Target, a helix-turn-helix protein: MSEFPERLRRLRENMRPVRSMTVTSQLMGLHPDMLRRYERGEVEPSMGALYKIADYYGVSTDYLMGRTNFPFVHRL

Starting binder, a nanobody (VHH): EVQLVESGGGLVQPGRSLTLSCAASGFTVSTNALGWYRQAPGKQRELVAAIKGRKTYYADSVKGRFTISRDNAKNSIYLQMNSLRPEDTALYYCAAILESNNDLYWGQGTQVTVSS

Here is the predicted structure of the unmutated complex.
Amino acid sequence: MSEFPERLRRLRENMRPVRSMTVTSQLMGLHPDMLRRYERGEVEPSMGALYKIADYYGVSTDYLMGRTNFPFVHRL
Amino acid sequence: EVQLVESGGGLVQPGRSLTLSCAASGFTVSTNALGWYRQAPGKQRELVAAIKGRKTYYADSVKGRFTISRDNAKNSIYLQMNSLRPEDTALYYCAAILESNNDLYWGQGTQVTVSS
């Protein structure tokens, strides 16, 4: 989880169009404040929140958790 | 600076074909993994095709209809989309994972609309 806040921030900043933390959180189906707290490392996501984040970006939960450096859900 | 610029989207009738292009700059396509995502209104972004070296991946919904390819000389990837269906309507994004920093980068997207 130590890589999670930074990886999450970079995903948001690299995504197009670039959206605020508040808007991105809402688009994920989370409370508007939650993505900010995750990106700052203030709280850890529940399993449900982790799944929603992974689905929004189209990346694996392993990538979010730092268990792999390969974000595609299907490895090549 | 890493950039991915998609082109080739448009409005086409069902059953027709379309080729998308993605020009990359700031890195070489031959040594990195690249792919195509799509996002329909109200849906999440999904990976539809990917390429790394000689290996390719296709989502089940597009297998047999879509083909990803790479042109190292033009530093570009392509998505050939055949037998298009209304459900293929989406914003299509080029994406790359750079081996140098393990980050995922996205282009701005190109719209594909399949409608009568």
């Amino acid at each position: 989880m130590s890589e999670f806040p930074e990886r999450l921030r970079r995903l948001r900043e690299n995504m197009r169009p670039v959206r605020s933390m508040t808007v991105t959180s809402q688009l994920m189906g989370l409370h508007p404040d939650m993505l900010r707290r995750y990106e700052r490392g203030e709280v850890e996501p529940s399993m449900g929140a982790l799944y929603k984040i992974a689905d929004y970006y189209g990346v694996s939960t392993d990538y979010l958790m730092g268990r792999t450096n390969f974000p595609f859900v299907h490895r090549l | 600076e890493v950039q991915l610029v998609e082109s080739g989207g448009g409005l086409v009738q069902p059953g027709r074909s379309l080729t998308l292009s993605c020009a990359a700059s700031g890195f070489t396509v031959s040594t990195n993994a690249l792919g195509w995502y799509r996002q329909a209104p109200g849906k999440q972004r999904e990976l539809v095709a990917a390429i790394k070296g000689r290996k390719t991946y296709y989502a089940d919904s597009v297998k047999g209809r879509f083909t990803i390819s790479r042109d190292n000389a033009k530093n570009s990837i392509y998505l050939q989309m055949n037998s298009l269906r209304p459900e293929d309507t989406a914003l299509y994004y080029c994406a790359a994972i750079l081996e140098s920093n393990n980050d995922l980068y996205w282009g701005q997207g190109t719209q594909v609309t399949v409608s009568s």

Residues are numbered sequentially along each chain, not by an antibody convention. All structures and effects on binding described here come from calculation, and none has been measured.

The site combines helical and loop surfaces of the target. The nanobody's third complementarity-determining region (CDR3) lies against the helical target residues R10, L11, N14 and Y63 and the loop from N69 to F72. CDR1 touches target F70, while CDR2 meets F72, H74 and L76 near the target's C terminus. The framework also takes part: binder Y37 and L47 contact target F72, Q44 contacts target D55, and R45 and W106 contact target M15.

Each candidate is compared with the parent sequence, the best design so far, and its mutations are carried forward only if it replaces that parent.

The first candidate carries L104→F in CDR3. The leucine rests against target L11 and P71, and its backbone forms a hydrogen bond with target N14. The mutant is predicted to bind much more weakly. It cannot be placed reliably on the target, so its contacts are unknown. Both side chains are hydrophobic, but a broad, rigid ring may not fit the space that leucine occupies.

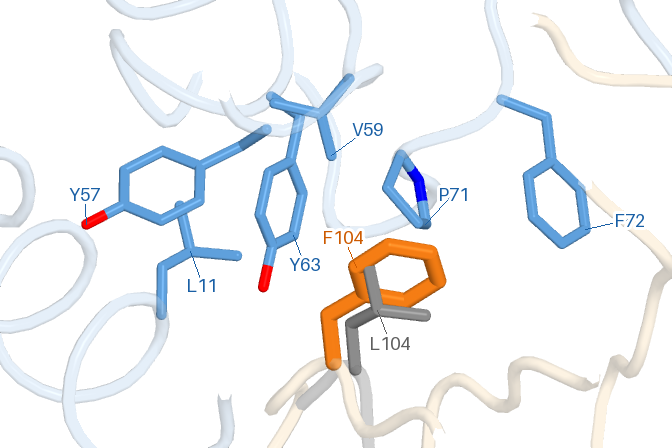
Binder L104→F, with the old side chain in gray, the new one in orange, and target L11, Y57, V59, Y63, P71 and F72 in blue. In every panel, a dashed line is a polar contact in that particular model; only those that persist from model to model count as bonds in the text.

G53→D places a carboxylate in CDR2, where the glycine makes no persistent contact with the target. Predicted binding is essentially unchanged, and the parent stays. The aspartate finds no partner either. Binder K52 loses contact with target L76, and binder I97 with target F70, apparently at little cost.

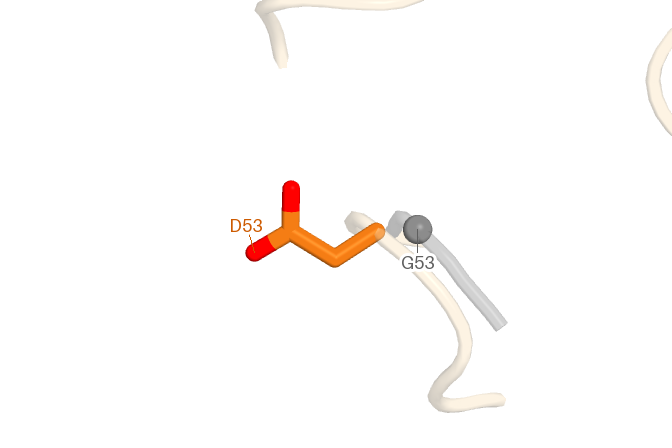
Binder G53→D, with no target residue near enough to be shown.

In CDR1, G35→L enlarges a residue that only grazes target F72. This mutation is computed to be unfavorable. The leucine gains no lasting contact, binder Y37 and A50 both lose F72, and binder Y57 loses its hydrogen bond to target H74. The added bulk probably disturbs the way neighboring residues meet the target loop.

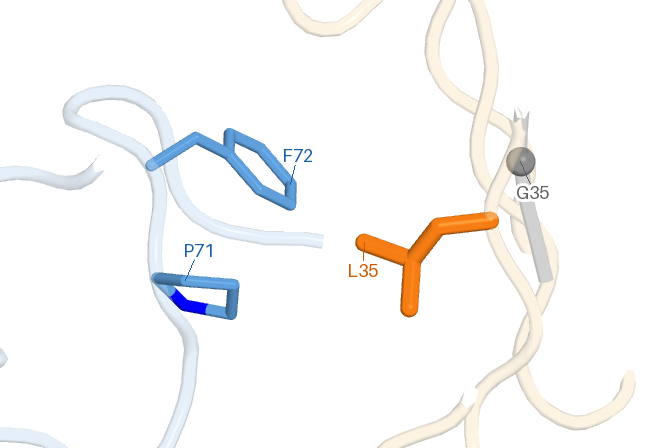
Binder G35→L beside target P71 and F72.

The double mutation K55→S/N102→D involves two loops. K55 in CDR2 brushes target L76, while N102 in CDR3 lies against target N69 and hydrogen-bonds through its backbone to target Y63. The calculation strongly disfavors the pair and yields no dependable binding geometry. Both mutations make the binder more negative, but neither that shift nor either individual change can be identified as the cause.

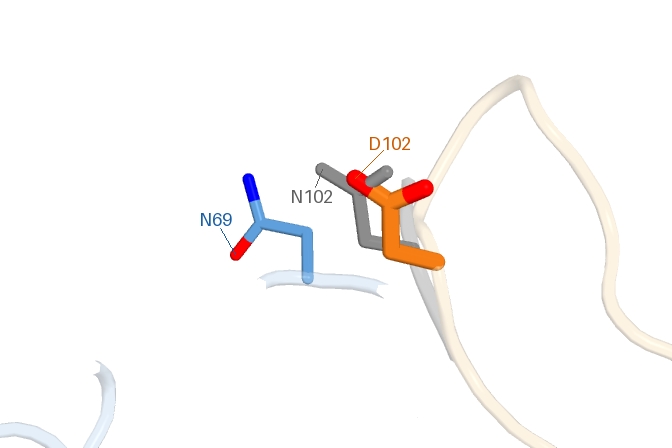
The binder's N102→D mutation beside target N69.

I97→L/N102→S alters two CDR3 residues. I97 contacts target F70, P71 and F72, and N102 meets target Y63 and N69. The candidate underperforms in silico. S102 preserves the asparagine's contacts, whereas L97 keeps F70 and P71 but loses F72. Binder K52 also leaves target L76, and binder W106 exchanges its packing against target N14 for a hydrogen bond between backbones. Moving the branch point of residue 97 may spoil the fit to F72, although the serine could also contribute.

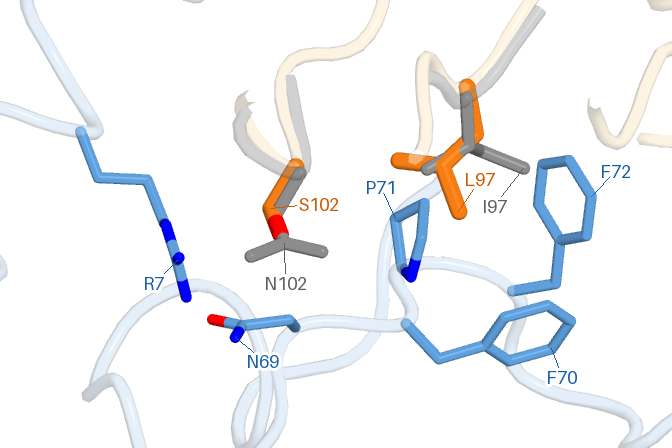
Binder I97→L/N102→S with target R7, N69, F70, P71 and F72.

T56→R introduces a long, positively charged side chain at a CDR2 position that makes only glancing contact with target L76. The change is computed to be about neutral and is not retained. Arginine touches L76 just as lightly, which suggests a position at the margin of the interface.

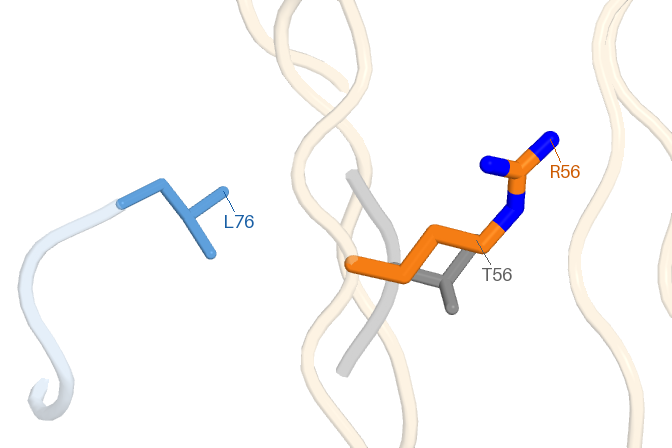
Binder T56→R near target L76.

In CDR3, D103→P replaces an aspartate that lies against target R10 and forms a salt bridge with it. The result is expected to be a far weaker binder, and no trustworthy complex emerges. Proline removes the negative charge and also restricts the backbone next to binder L104, so either lost charge pairing or a distorted loop could be responsible.

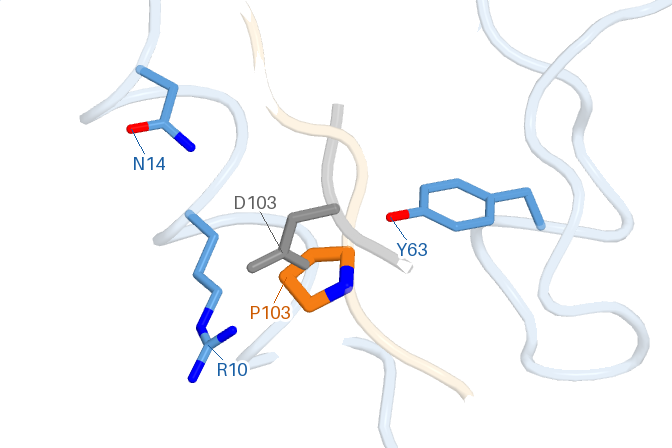
Binder D103→P with target R10, N14 and Y63.

A50→G/D103→S changes the same aspartate and removes the CDR2 methyl group that touches target F72. This candidate is predicted to bind much more weakly. S103 hydrogen-bonds to target R10, G50 has no stable contact, and binder Y57 picks up target L76. A neutral hydroxyl is plausibly a poor substitute for a carboxylate opposite arginine, but the lost packing at position 50 may matter too.

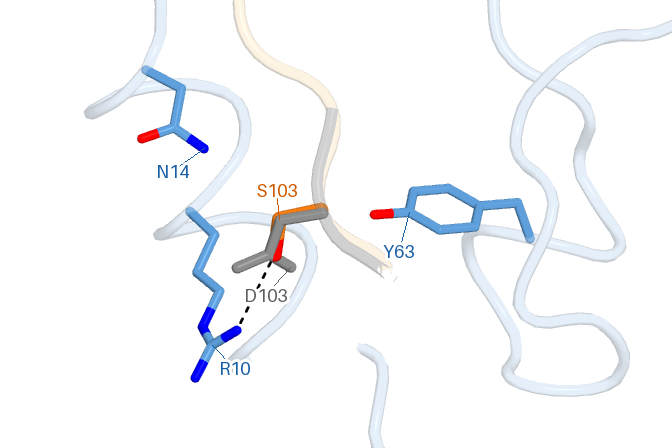
The binder's D103→S mutation with target R10, N14 and Y63.

A50→V, again made in the starting design, adds two methyl groups to the alanine that contacts target F72. The mutation is computed to be favorable, and this candidate becomes the parent sequence. Valine keeps F72 and also reaches target L76, although binder I97 loses target F70. The likely benefit is that one nonpolar residue now bridges F72 and L76, which alanine does not do in this setting.

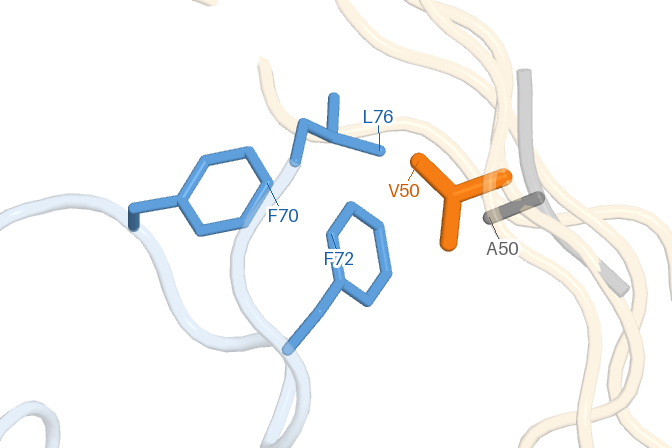
Binder A50→V among target F70, F72 and L76.

With V50 in place, T56→M substitutes a flexible, nonpolar side chain for the threonine that skims target L76. The candidate performs about as well as its parent in silico, so threonine stays. Methionine makes no sustained contact, and its hydrophobicity presumably has nothing to act on.

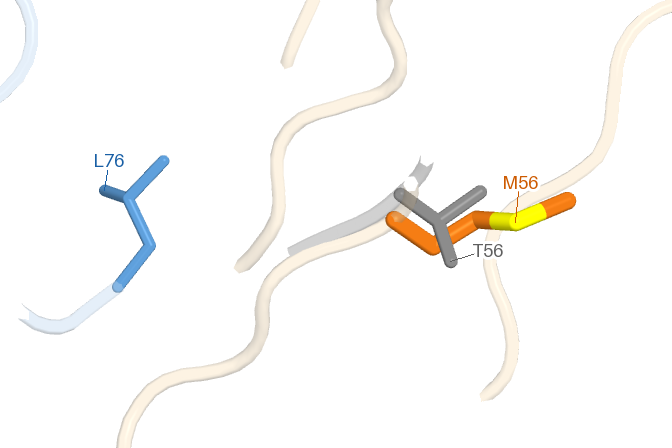
Binder T56→M near target L76.

V50→L/Y57→S enlarges one CDR2 residue and shrinks another. V50 contacts target F72 and L76, while binder Y57 lies against target H74 and hydrogen-bonds to it. The candidate is predicted to bind more tightly, and both mutations pass into the parent sequence. L50 adds target F70 to the valine's contacts. S57 still touches H74, without the hydrogen bond in this model, and binder L47 now meets H74 as well. Wider nonpolar coverage, more room for the histidine, or both could explain the gain.

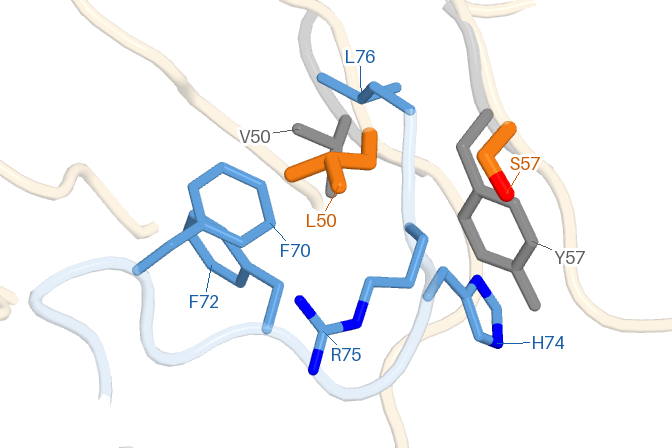
Binder V50→L/Y57→S with target F70, F72, H74, R75 and L76.

I97→V removes one carbon from a CDR3 side chain that, in this parent, contacts target Y63, P71 and F72. The calculation favors the mutation, and it joins L50 and S57 in the parent sequence. Valine retains P71 and F72 and gives up Y63. These contacts alone do not explain the improvement, though valine may ease crowding while preserving isoleucine's branching at the β carbon.

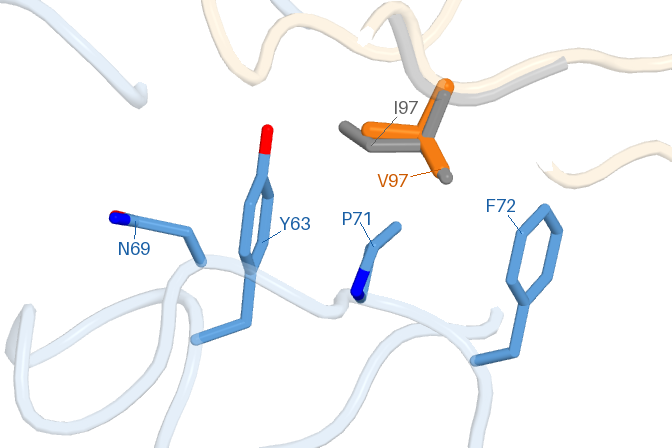
Binder I97→V with target Y63, N69, P71 and F72.

S57→T adds a methyl group beside the hydroxyl. In the model of the current parent, S57 touches target H74 and hydrogen-bonds both to it and to the backbone of target R75. The mutant is expected to be a weaker binder. Threonine loses these bonds and only grazes target H74 and L76, while binder L50, K52 and K55 all lose their packing against L76. A branch so close to the backbone may keep the target's C-terminal segment from settling against CDR2.

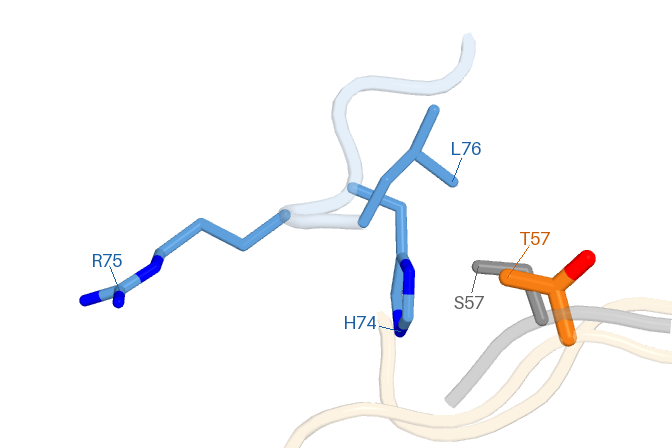
Binder S57→T with target H74, R75 and L76.

At the adjacent position, Y58→A removes an aromatic ring that makes only marginal contact with target H74. Predicted binding stays about level, and the parent is kept. Alanine has no steady partner on the target, so the ring's light contact appears to contribute little.

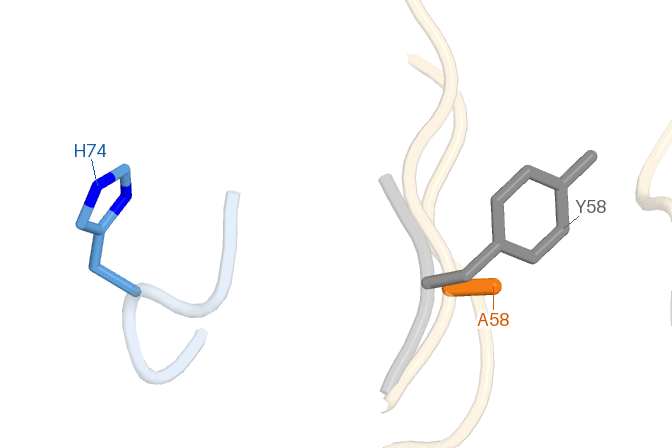
Binder Y58→A near target H74.

T56→V replaces a hydroxyl with a methyl group on the residue that brushes target L76. The calculation shows no clear preference, and the mutation is not carried forward. Valine remains at the fringe of L76, and binder L47 gains a backbone hydrogen bond to target H74 without evident benefit. The similar results for arginine, methionine and valine suggest that this side chain is too peripheral to matter much.

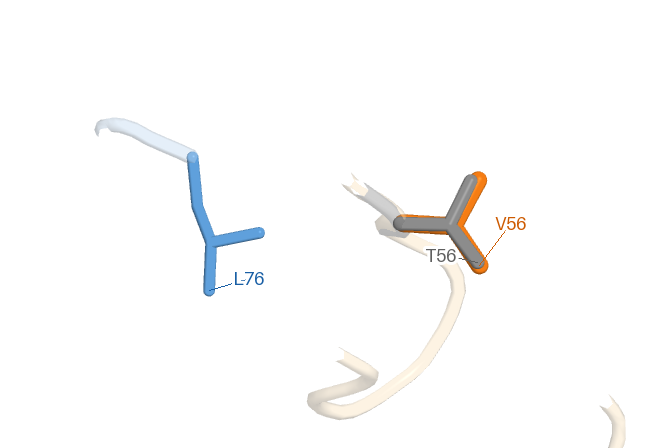
Binder T56→V near target L76.

In CDR1, A33→F puts an aromatic ring where alanine now only lightly touches target F70 and F72. This candidate underperforms its parent in silico. The phenylalanine does pack against both target rings, but framework residue R45 loses its hydrogen bond to the backbone of target R16. Accommodating the ring may shift the binder enough that a local gain is outweighed elsewhere.

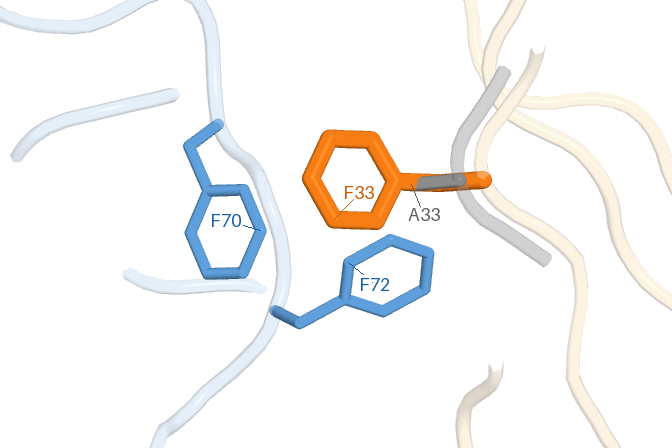
Binder A33→F beside target F70 and F72.

L50→A restores the original residue in place of a leucine that contacts target F70, F72 and L76. The reversion is computed to be roughly neutral, and leucine stays in the parent. Alanine now reaches both F72 and L76, while binder A33 takes up the contact with F70. With S57 and V97 present, bulk at position 50 seems unnecessary for reaching L76. The value of a side chain can thus depend on the surrounding sequence.

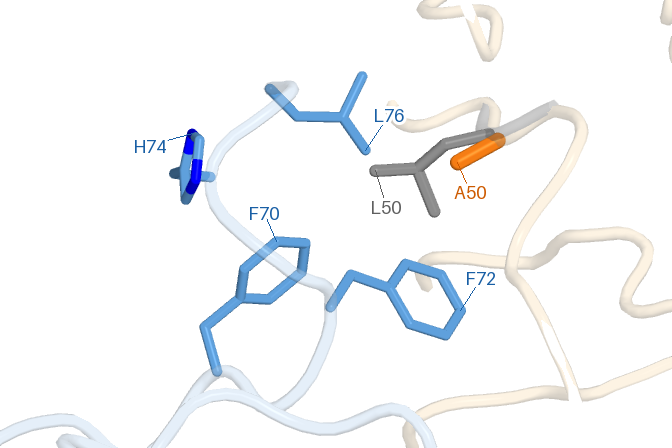
Binder L50→A with target F70, F72, H74 and L76.

S57→T/Y105→F changes the serine that bonds to target H74 and R75, and removes the hydroxyl from a CDR3 tyrosine lying against target N14. The pair is computed to be strongly unfavorable. F105 still contacts N14, but T57 has no lasting contact. Binder L47 loses target H74, L50 loses target L76, and R45 loses its bond to target R16, although binder W106 gains a backbone hydrogen bond with N14. Threonine probably accounts for part of the decline, as it is disfavored alone. Y105→F may add to it, but is not examined separately.

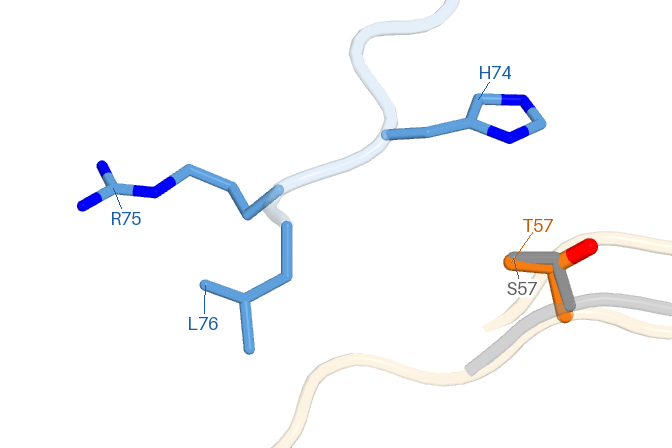
The binder's S57→T mutation with target H74, R75 and L76.

The best design overall carries A50→L/Y57→S/I97→V and is predicted to bind far more tightly than the starting nanobody, with an interface that is modelled with confidence.

Final binder: EVQLVESGGGLVQPGRSLTLSCAASGFTVSTNALGWYRQAPGKQRELVALIKGRKTSYADSVKGRFTISRDNAKNSIYLQMNSLRPEDTALYYCAAVLESNNDLYWGQGTQVTVSS

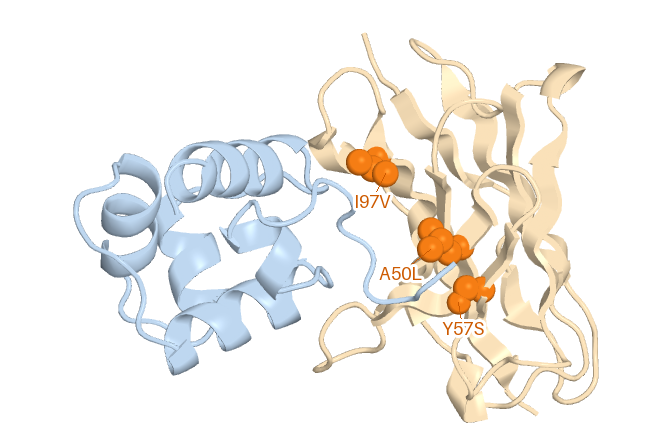
The final complex, with the target in pale blue, the binder in pale orange, and the side chains changed by A50→L/Y57→S/I97→V as orange spheres.

The predictions favor a binder that meets the target's hydrophobic F70, P71, F72 and L76 with aliphatic side chains of modest size. Valine is preferred at binder position 97, and leucine at 104, where it also contacts target L11. Position 50 appears to need a nonpolar residue that reaches both F72 and L76, which leucine or alanine can do in the final setting. Framework residues Y37, Q44, R45, L47 and W106 complete the surface, although no candidate tests alternatives to them.

Among the polar positions, the favored arrangement has binder D103 paired with target R10, and a small serine at 57 hydrogen-bonded to target H74 and the backbone of R75. The backbones of binder N102 and L104 hold target Y63 and N14, respectively. Binder positions 53, 56 and 58 tolerate the substitutions tried but offer no predicted gain. The calculations argue against added bulk at binder positions 33, 35 and 104, against threonine at 57, and against designs that give up the charge at 103.